User: Which surface of the BrnT family toxin from Pseudomonadota does this nanobody cover?

Target: MKITFDPHKNARNRQKQGIDLAEIEAVFYDPYAITIEDLDHDEERFVTIGQDHLGRVVIVAYHYRGNHELRVISARTAQRHERQHDEQEAHHARTR

Starting nanobody: DVQLVESGGGLVQPGGSLRLSCAYSGSNFIIFGVDWYRQAPGKERELVAGIRRVFSTGADSTNYADSVKGRFTISRDSAKNTVYLQMNSLKPEDTAVYYCNAEVLRGIEEYDYWGQGTQVTVSS

A model of the two together, with the target as the first chain:
């Protein structure tokens, strides 16, 4: 399985989400990852949530191109999961 | 779309028990977690208990309001798409409408869904 992405989309994804699309392959090998189909698009798209190589819970949007290529569109952290985790760790410091 | 249906409410005497159910249905979504809230007449809705998926282990993490710790237990049966709230040692102050709320991933967006609520009345 070959993982590809648009370099311009990756630059935007790194800027806005702090995630390099070249570095999310671990998500697809996470045994606890969950995949759903995203039916709101003209092409068949999928969303997978799982851990990346840094232990972050990441949501990855992608589609298949042919039988052997997985084209990544975007990736971001799970916002509410990350906020709750951060708030728990920070509650000894102060409430925001 | 995602639908949540609460059940299991009713009238019970102080010291009694009830088990509430929150059944979720729909397609093409992932449940991050489910919270139970309650609202008594004239009061604000308050968090009672929550259960949330820990993606690093596949296990669940639970949390409880101080007023219900040791008396209430939240659990999940993923095979039945249902979250339960076991309520033991019920008190008159537990009387309220109980609502479940699910945090859901659909596409790339996160949403909250609410059930319609189920009445719990604790009265002698």
């Amino acid at each position: 399985m070959k993982i590809t992405f648009d370099p311009h989309k990756n630059a935007r994804n790194r800027q806005k989400q702090g995630i390099d699309l070249a570095e999310i392959e671990a998500v697809f090998y996470d045994p606890y990852a969950i995949t759903i189909e995203d039916l709101d698009h003209d092409e068949e798209r999928f969303v997978t949530i799982g851990q990346d190589h840094l232990g972050r819970v990441v949501i990855v949007a992608y589609h298949y191109r042919g039988n052997h290529e997985l084209r990544v569109i975007s990736a971001r952290t799970a916002q509410r999961h990350e906020r709750q985790h951060d708030e728990q760790e920070a509650h000894h410091a102060r409430t925001r | 779309d995602v639908q949540l249906v609460e059940s299991g409410g009713g009238l019970v005497q102080p010291g009694g028990s009830l088990r509430l159910s929150c059944a979720y249905s729909g397609s093409n979504f992932i449940i991050f977690g489910v919270d139970w809230y309650r609202q008594a007449p004239g009061k604000e809705r308050e968090l009672v208990a929550g259960i949330r998926r820990v993606f690093s282990t596949g296990a669940d993490s639970t949390n409880y309001a101080d007023s219900v710790k040791g008396r209430f237990t939240i659990s999940r049966d993923s095979a039945k798409n249902t979250v339960y709230l076991q309520m033991n040692s019920l008190k008159p102050e537990d009387t309220a409408v109980y609502y479940c709320n699910a945090e859901v991933l659909r596409g790339i967006e996160e949403y909250d869904y609410w059930g319609q609520g189920t009445q719990v009345t604790v009265s002698s």

Model: It covers isoleucine-rich strands and neighboring arginines. All structures and binding outcomes here are computed predictions rather than assay measurements.

Binder Ile30, Phe32, Phe55 and Leu105 cover the hydrophobic patch, while acidic CDR3 residues pair with target Arg76 and Arg80. Numbering is sequential along each chain, and residues are the binder's unless marked as the target's. Each variant is compared with the template, the best design so far.

User: What does p.Phe32Arg/p.Ser56Gly/p.Glu110Leu do?

Model: It is predicted to be severely damaging. No reliable pose emerges, perhaps because it puts a charge beside target Ile49 and removes Glu110's salt bridge to target Arg76.

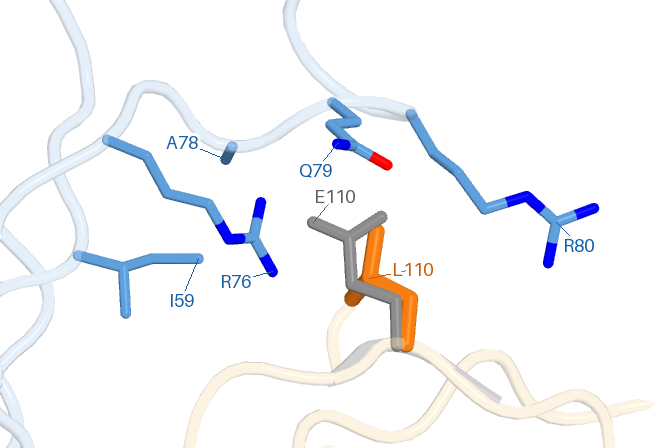
The p.Glu110Leu swap overlaid on the template pose near target Arg76 and Gln79, with the old side chain gray, the new orange and target residues blue. These views use one predicted model apiece and draw its polar contacts as dashes; a bond that most other predictions lack is treated as absent in the text.

User: And p.Ile30Leu/p.Arg52Thr/p.Glu110Asp?

Model: This too is predicted to be very damaging, leaving placement uncertain. Aspartate keeps the charge but may not reach target Arg76, while leucine reshapes a contact with target Ile34 and Ile36.

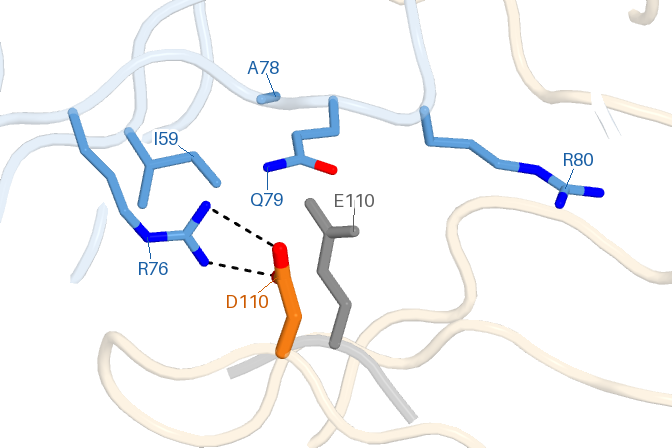
The p.Glu110Asp swap with target Arg76 and Gln79.

User: How about p.Arg53Lys/p.Thr57Gln/p.Leu105Arg?

Model: Heavy damage is predicted, with no dependable pose. In the template, Arg53 rests against target Ile34 and Leu105 against target Ile59. Burying a charge at 105 is a plausible cost.

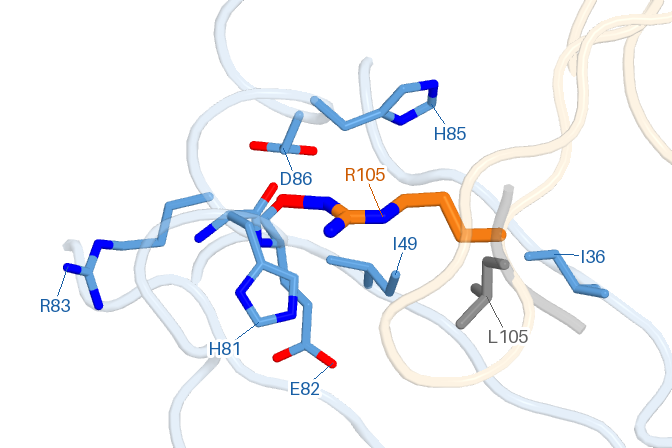
The p.Leu105Arg swap with target Ile36, Ile49 and His81.

User: What happens with p.Gly58Tyr/p.Glu110Tyr/p.Asp112Tyr?

Model: The trio is predicted to be strongly damaging. Tyrosines cannot replace the salt bridges from Glu110 and Asp112 to target Arg76 and Arg80, though without a trustworthy pose the cause stays open.

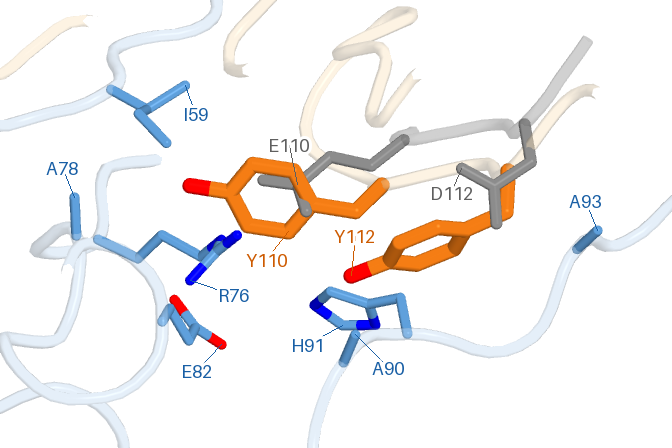
The p.Glu110Tyr/p.Asp112Tyr swaps with target Ile59, Arg76 and Glu82.

User: And p.Asn28Ser/p.Arg53Tyr/p.Asp112Leu?

Model: This variant is predicted to be advantageous and becomes the template. Tyr53 keeps the contact with target Ile34 and adds a hydrogen bond to target Tyr32's backbone. Ser28 still meets target Leu39. Leu112 lies against target Arg80, so that salt bridge appears dispensable.

The binder also shifts, bringing Phe55 against target Gly50, Gln51 and His81. No single swap can take the credit.

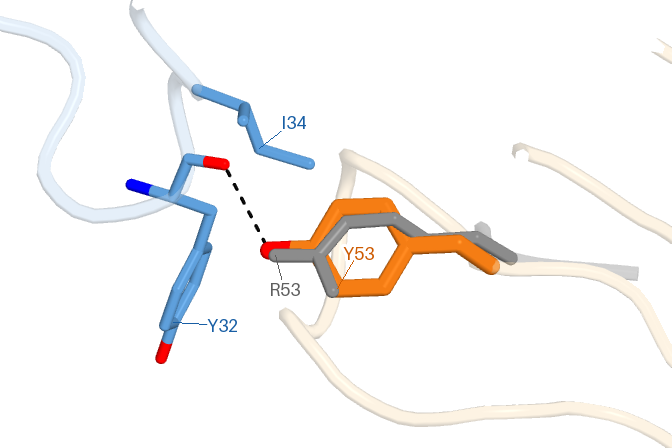
The p.Arg53Tyr swap with target Tyr32 and Ile34.

User: What of p.Tyr53Phe/p.Gly58Ser/p.Glu109Leu?

Model: It is predicted to be highly damaging, and the pose is unresolved. Phenylalanine lacks the hydroxyl that probably bonds to target Tyr32's backbone. Gly58 and Glu109 only graze the target, but their swaps could also matter.

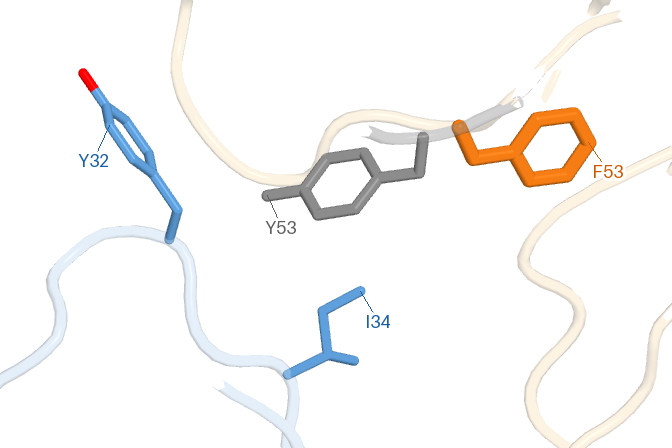
The p.Tyr53Phe swap on the template pose, beside target Tyr32 and Ile34.

User: How does p.Arg52Gly/p.Tyr53Pro/p.Phe55Tyr fare?

Model: The prediction is severe damage, without a credible pose. Arg52's contact with target His81 and Tyr53's ring are removed, proline may distort CDR2, and Tyr55 brings a hydroxyl to a largely hydrophobic site.

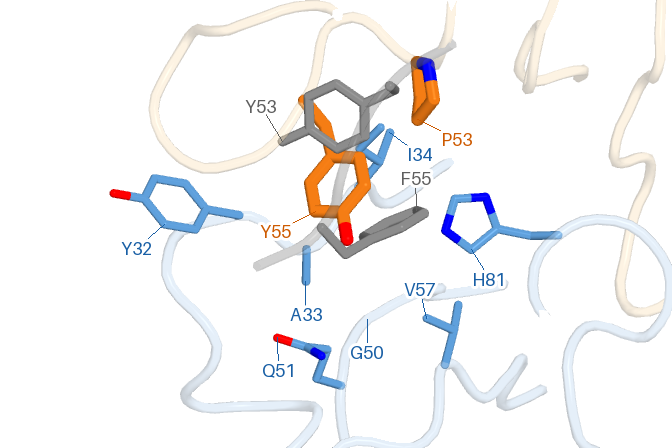
The p.Tyr53Pro/p.Phe55Tyr swaps on the template pose, near target Tyr32, Ile34 and Val57.

User: And p.Ser28Lys/p.Gly107Ser/p.Ile108Ser?

Model: Together they are predicted to be very damaging. Placement becomes unreliable. Serine could keep Ile108's backbone hydrogen bond to target Arg76, but probably sacrifices its hydrophobic contact with target Ile59.

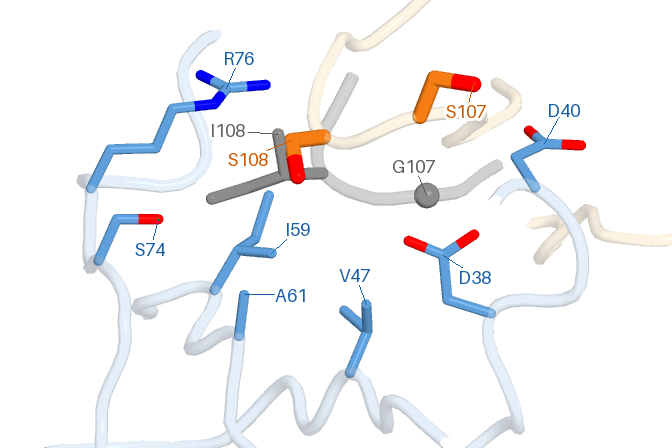
The p.Gly107Ser/p.Ile108Ser swaps on the template pose, near target Val47, Ile59 and Arg76.

User: What about p.Phe29Leu/p.Ser56Gly/p.Thr57Ser?

Model: This set is predicted to be badly damaging, with no clear pose. The original residues only brush target Ile36, Tyr32 and Gln51, so contacts do not explain the result.

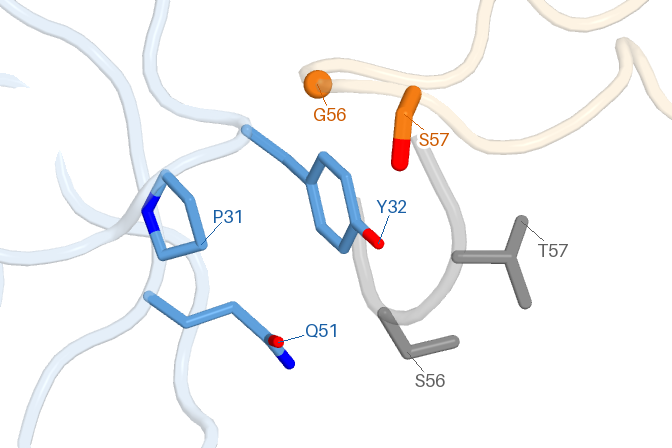
The p.Ser56Gly/p.Thr57Ser swaps on the template pose, beside target Tyr32 and Gln51.

User: And p.Ser28Tyr/p.Phe32Ile/p.Glu109Tyr?

Model: A strongly damaging effect is predicted. Ser28's site on target Leu39 may not accommodate a ring, and isoleucine may fit target Ile49 less well than Phe32 does. There is no reliable pose to settle either idea.

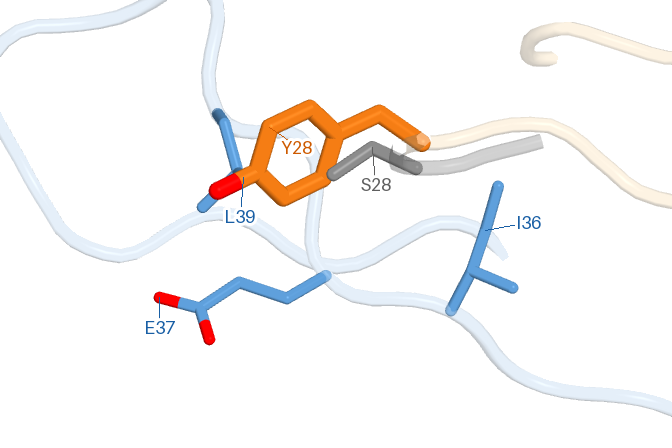
The p.Ser28Tyr swap on the template pose, near target Glu37 and Leu39.

User: What comes of p.Ile30Phe/p.Val54Thr/p.Ser56Thr?

Model: It is predicted to be highly advantageous, and all three swaps enter the template. Thr56 hydrogen-bonds to target Gln51, which serine only skimmed. Phe30 retains the contact with target Ile34 but not target Ile36, and position 54 still has no steady partner.

As the pose adjusts, Leu105 reaches target Ile36 and Glu103 bonds to target His81, while Phe55 leaves target Ile34 and His81. The gain may reflect both the new bonds and this reseating.

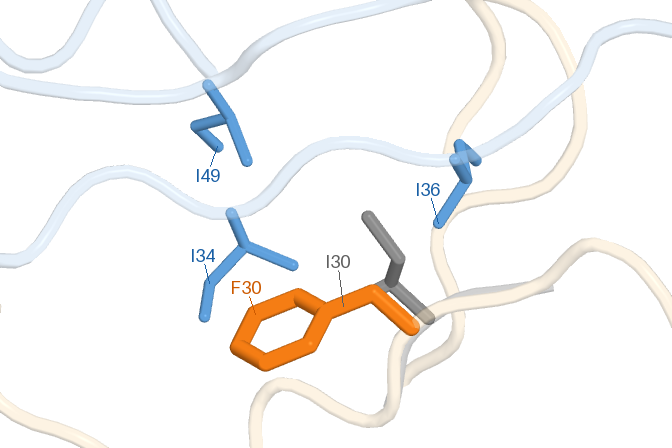
The p.Ile30Phe swap with target Ile34, Ile36 and Ile49.

User: How about p.Ile31Val/p.Phe32Leu/p.Gly58Pro?

Model: These are predicted to be tolerated, with essentially no change, so the template stays. Leu32 scarcely reaches target Ile49, where Phe32 sat snugly, and neither Val31 nor Pro58 makes steady contact. The ring at 32 seems nonessential here.

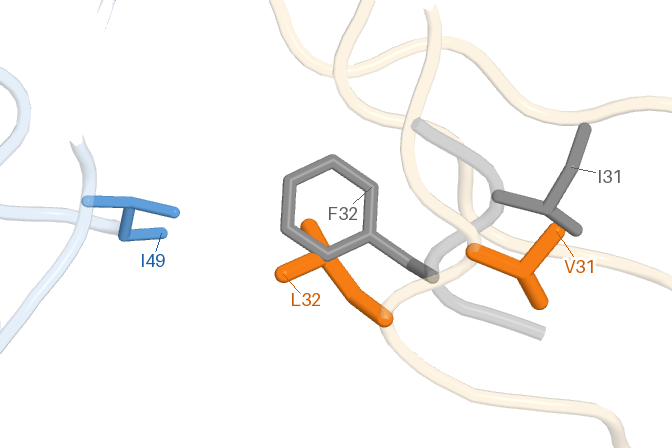
The p.Ile31Val/p.Phe32Leu swaps with target Ile49.

User: And p.Phe30Tyr/p.Thr57Val/p.Glu103Arg?

Model: That combination is predicted to be severely damaging, leaving no convincing pose. Arginine reverses the charge of a residue bonded to target His81, and Tyr30 adds polarity near target Ile34; either could hurt. Thr57 bonds to target Tyr32 through its backbone, which valine could in principle preserve.

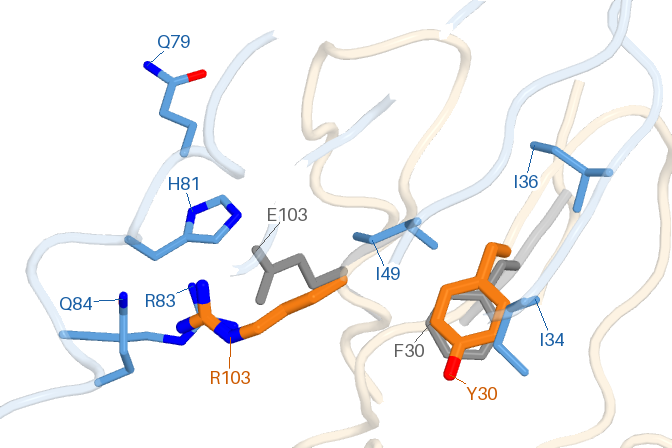
The p.Phe30Tyr/p.Glu103Arg swaps on the template pose, near target Ile34 and His81.

User: What does p.Phe29Trp/p.Tyr53His/p.Leu105Ile do?

Model: Major damage is predicted. His53 loses the hydrogen bond to target Tyr32 and most contact with target Ile34. Ile105 holds target Ile49 and Ile59 but loses target Ile36, while position 29 stays peripheral. Similar chemistry apparently cannot substitute for reach and shape.

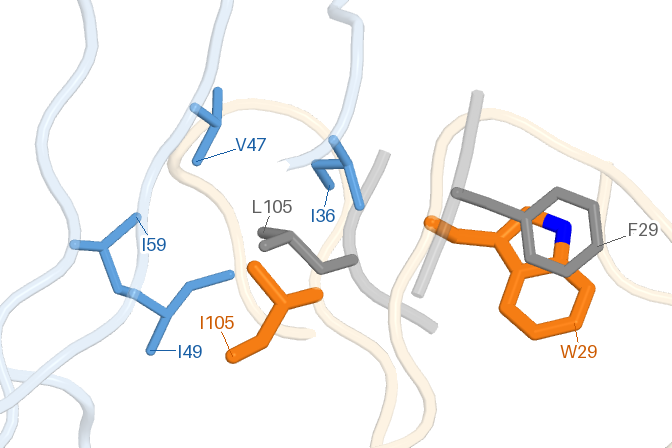
The p.Phe29Trp/p.Leu105Ile swaps with target Ile36, Ile49 and Ile59.

User: And p.Thr56Ala/p.Gly58Arg/p.Leu105Val?

Model: It is predicted to be very damaging. Ala56 loses the bond to target Gln51, and Val105, like isoleucine, misses target Ile36, suggesting that branching near the backbone fits poorly. Arg58 gains contact with target Tyr32, but the shifted pose breaks that residue's bonds to Tyr53 and Thr57.

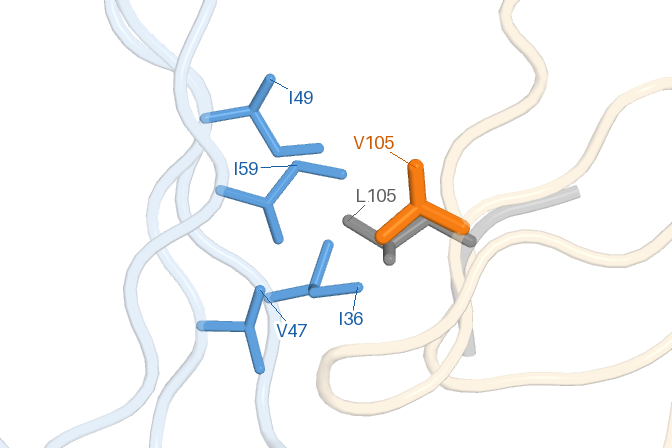
The p.Leu105Val swap with target Ile36, Ile49 and Ile59.

User: What about p.Ser28Asn/p.Ile108Met/p.Tyr113Asp?

Model: This variant is predicted to be advantageous and takes over as the template. Met108 keeps the backbone bond to target Arg76 and adds contacts with target Val47, Ile59 and Ala61, plausibly because its flexible chain reaches farther. Asn28 meets target Glu37 as well as Leu39, while position 113 still lacks steady contact.

The pose shifts, bringing Arg52 and Phe55 against target His81 as Glu103's bond there disappears. The swaps' individual shares remain unknown.

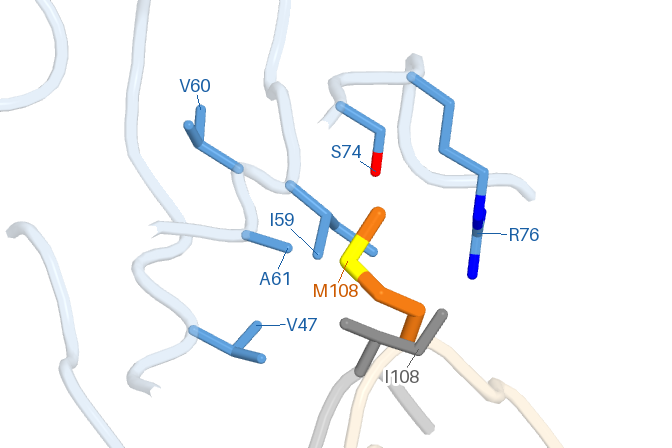
The p.Ile108Met swap with target Val47, Ile59, Ala61 and Arg76.

User: Which design is best overall?

Model: The current template, which is predicted to bind far better than the start. It carries p.Ile30Phe/p.Arg53Tyr/p.Val54Thr/p.Ser56Thr/p.Ile108Met/p.Asp112Leu/p.Tyr113Asp, with Asn28 restored.

Final nanobody: DVQLVESGGGLVQPGGSLRLSCAYSGSNFFIFGVDWYRQAPGKERELVAGIRYTFTTGADSTNYADSVKGRFTISRDSAKNTVYLQMNSLKPEDTAVYYCNAEVLRGMEEYLDWGQGTQVTVSS

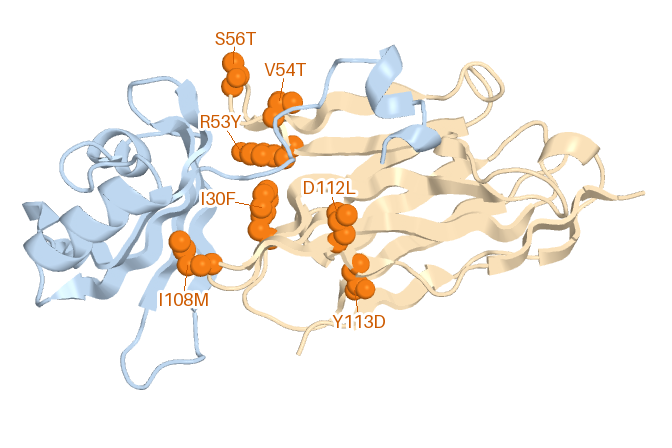
The final complex, with the target pale blue, the binder pale orange and side chains that differ from the start as orange spheres.

User: So what does this target want from a binder?

Model: The predictions favor hydrophobic coverage of its strands: Phe30 on target Ile34, Phe55 on target Ile49 and Val57, Leu105 across target Ile36, Ile49 and Ile59, and Met108 reaching target Val47 and Ala61. Around that core they favor polar anchors, with Tyr53 bonding to target Tyr32's backbone, Glu110 pairing with target Arg76, and the unvaried Arg106 with target Asp40.

Because swaps come in groups, the cautions are inferences: avoid charge at 32 or 105, isoleucine or valine at 105, a small polar residue at 108, and replacing Tyr53 or Glu110, even with close relatives.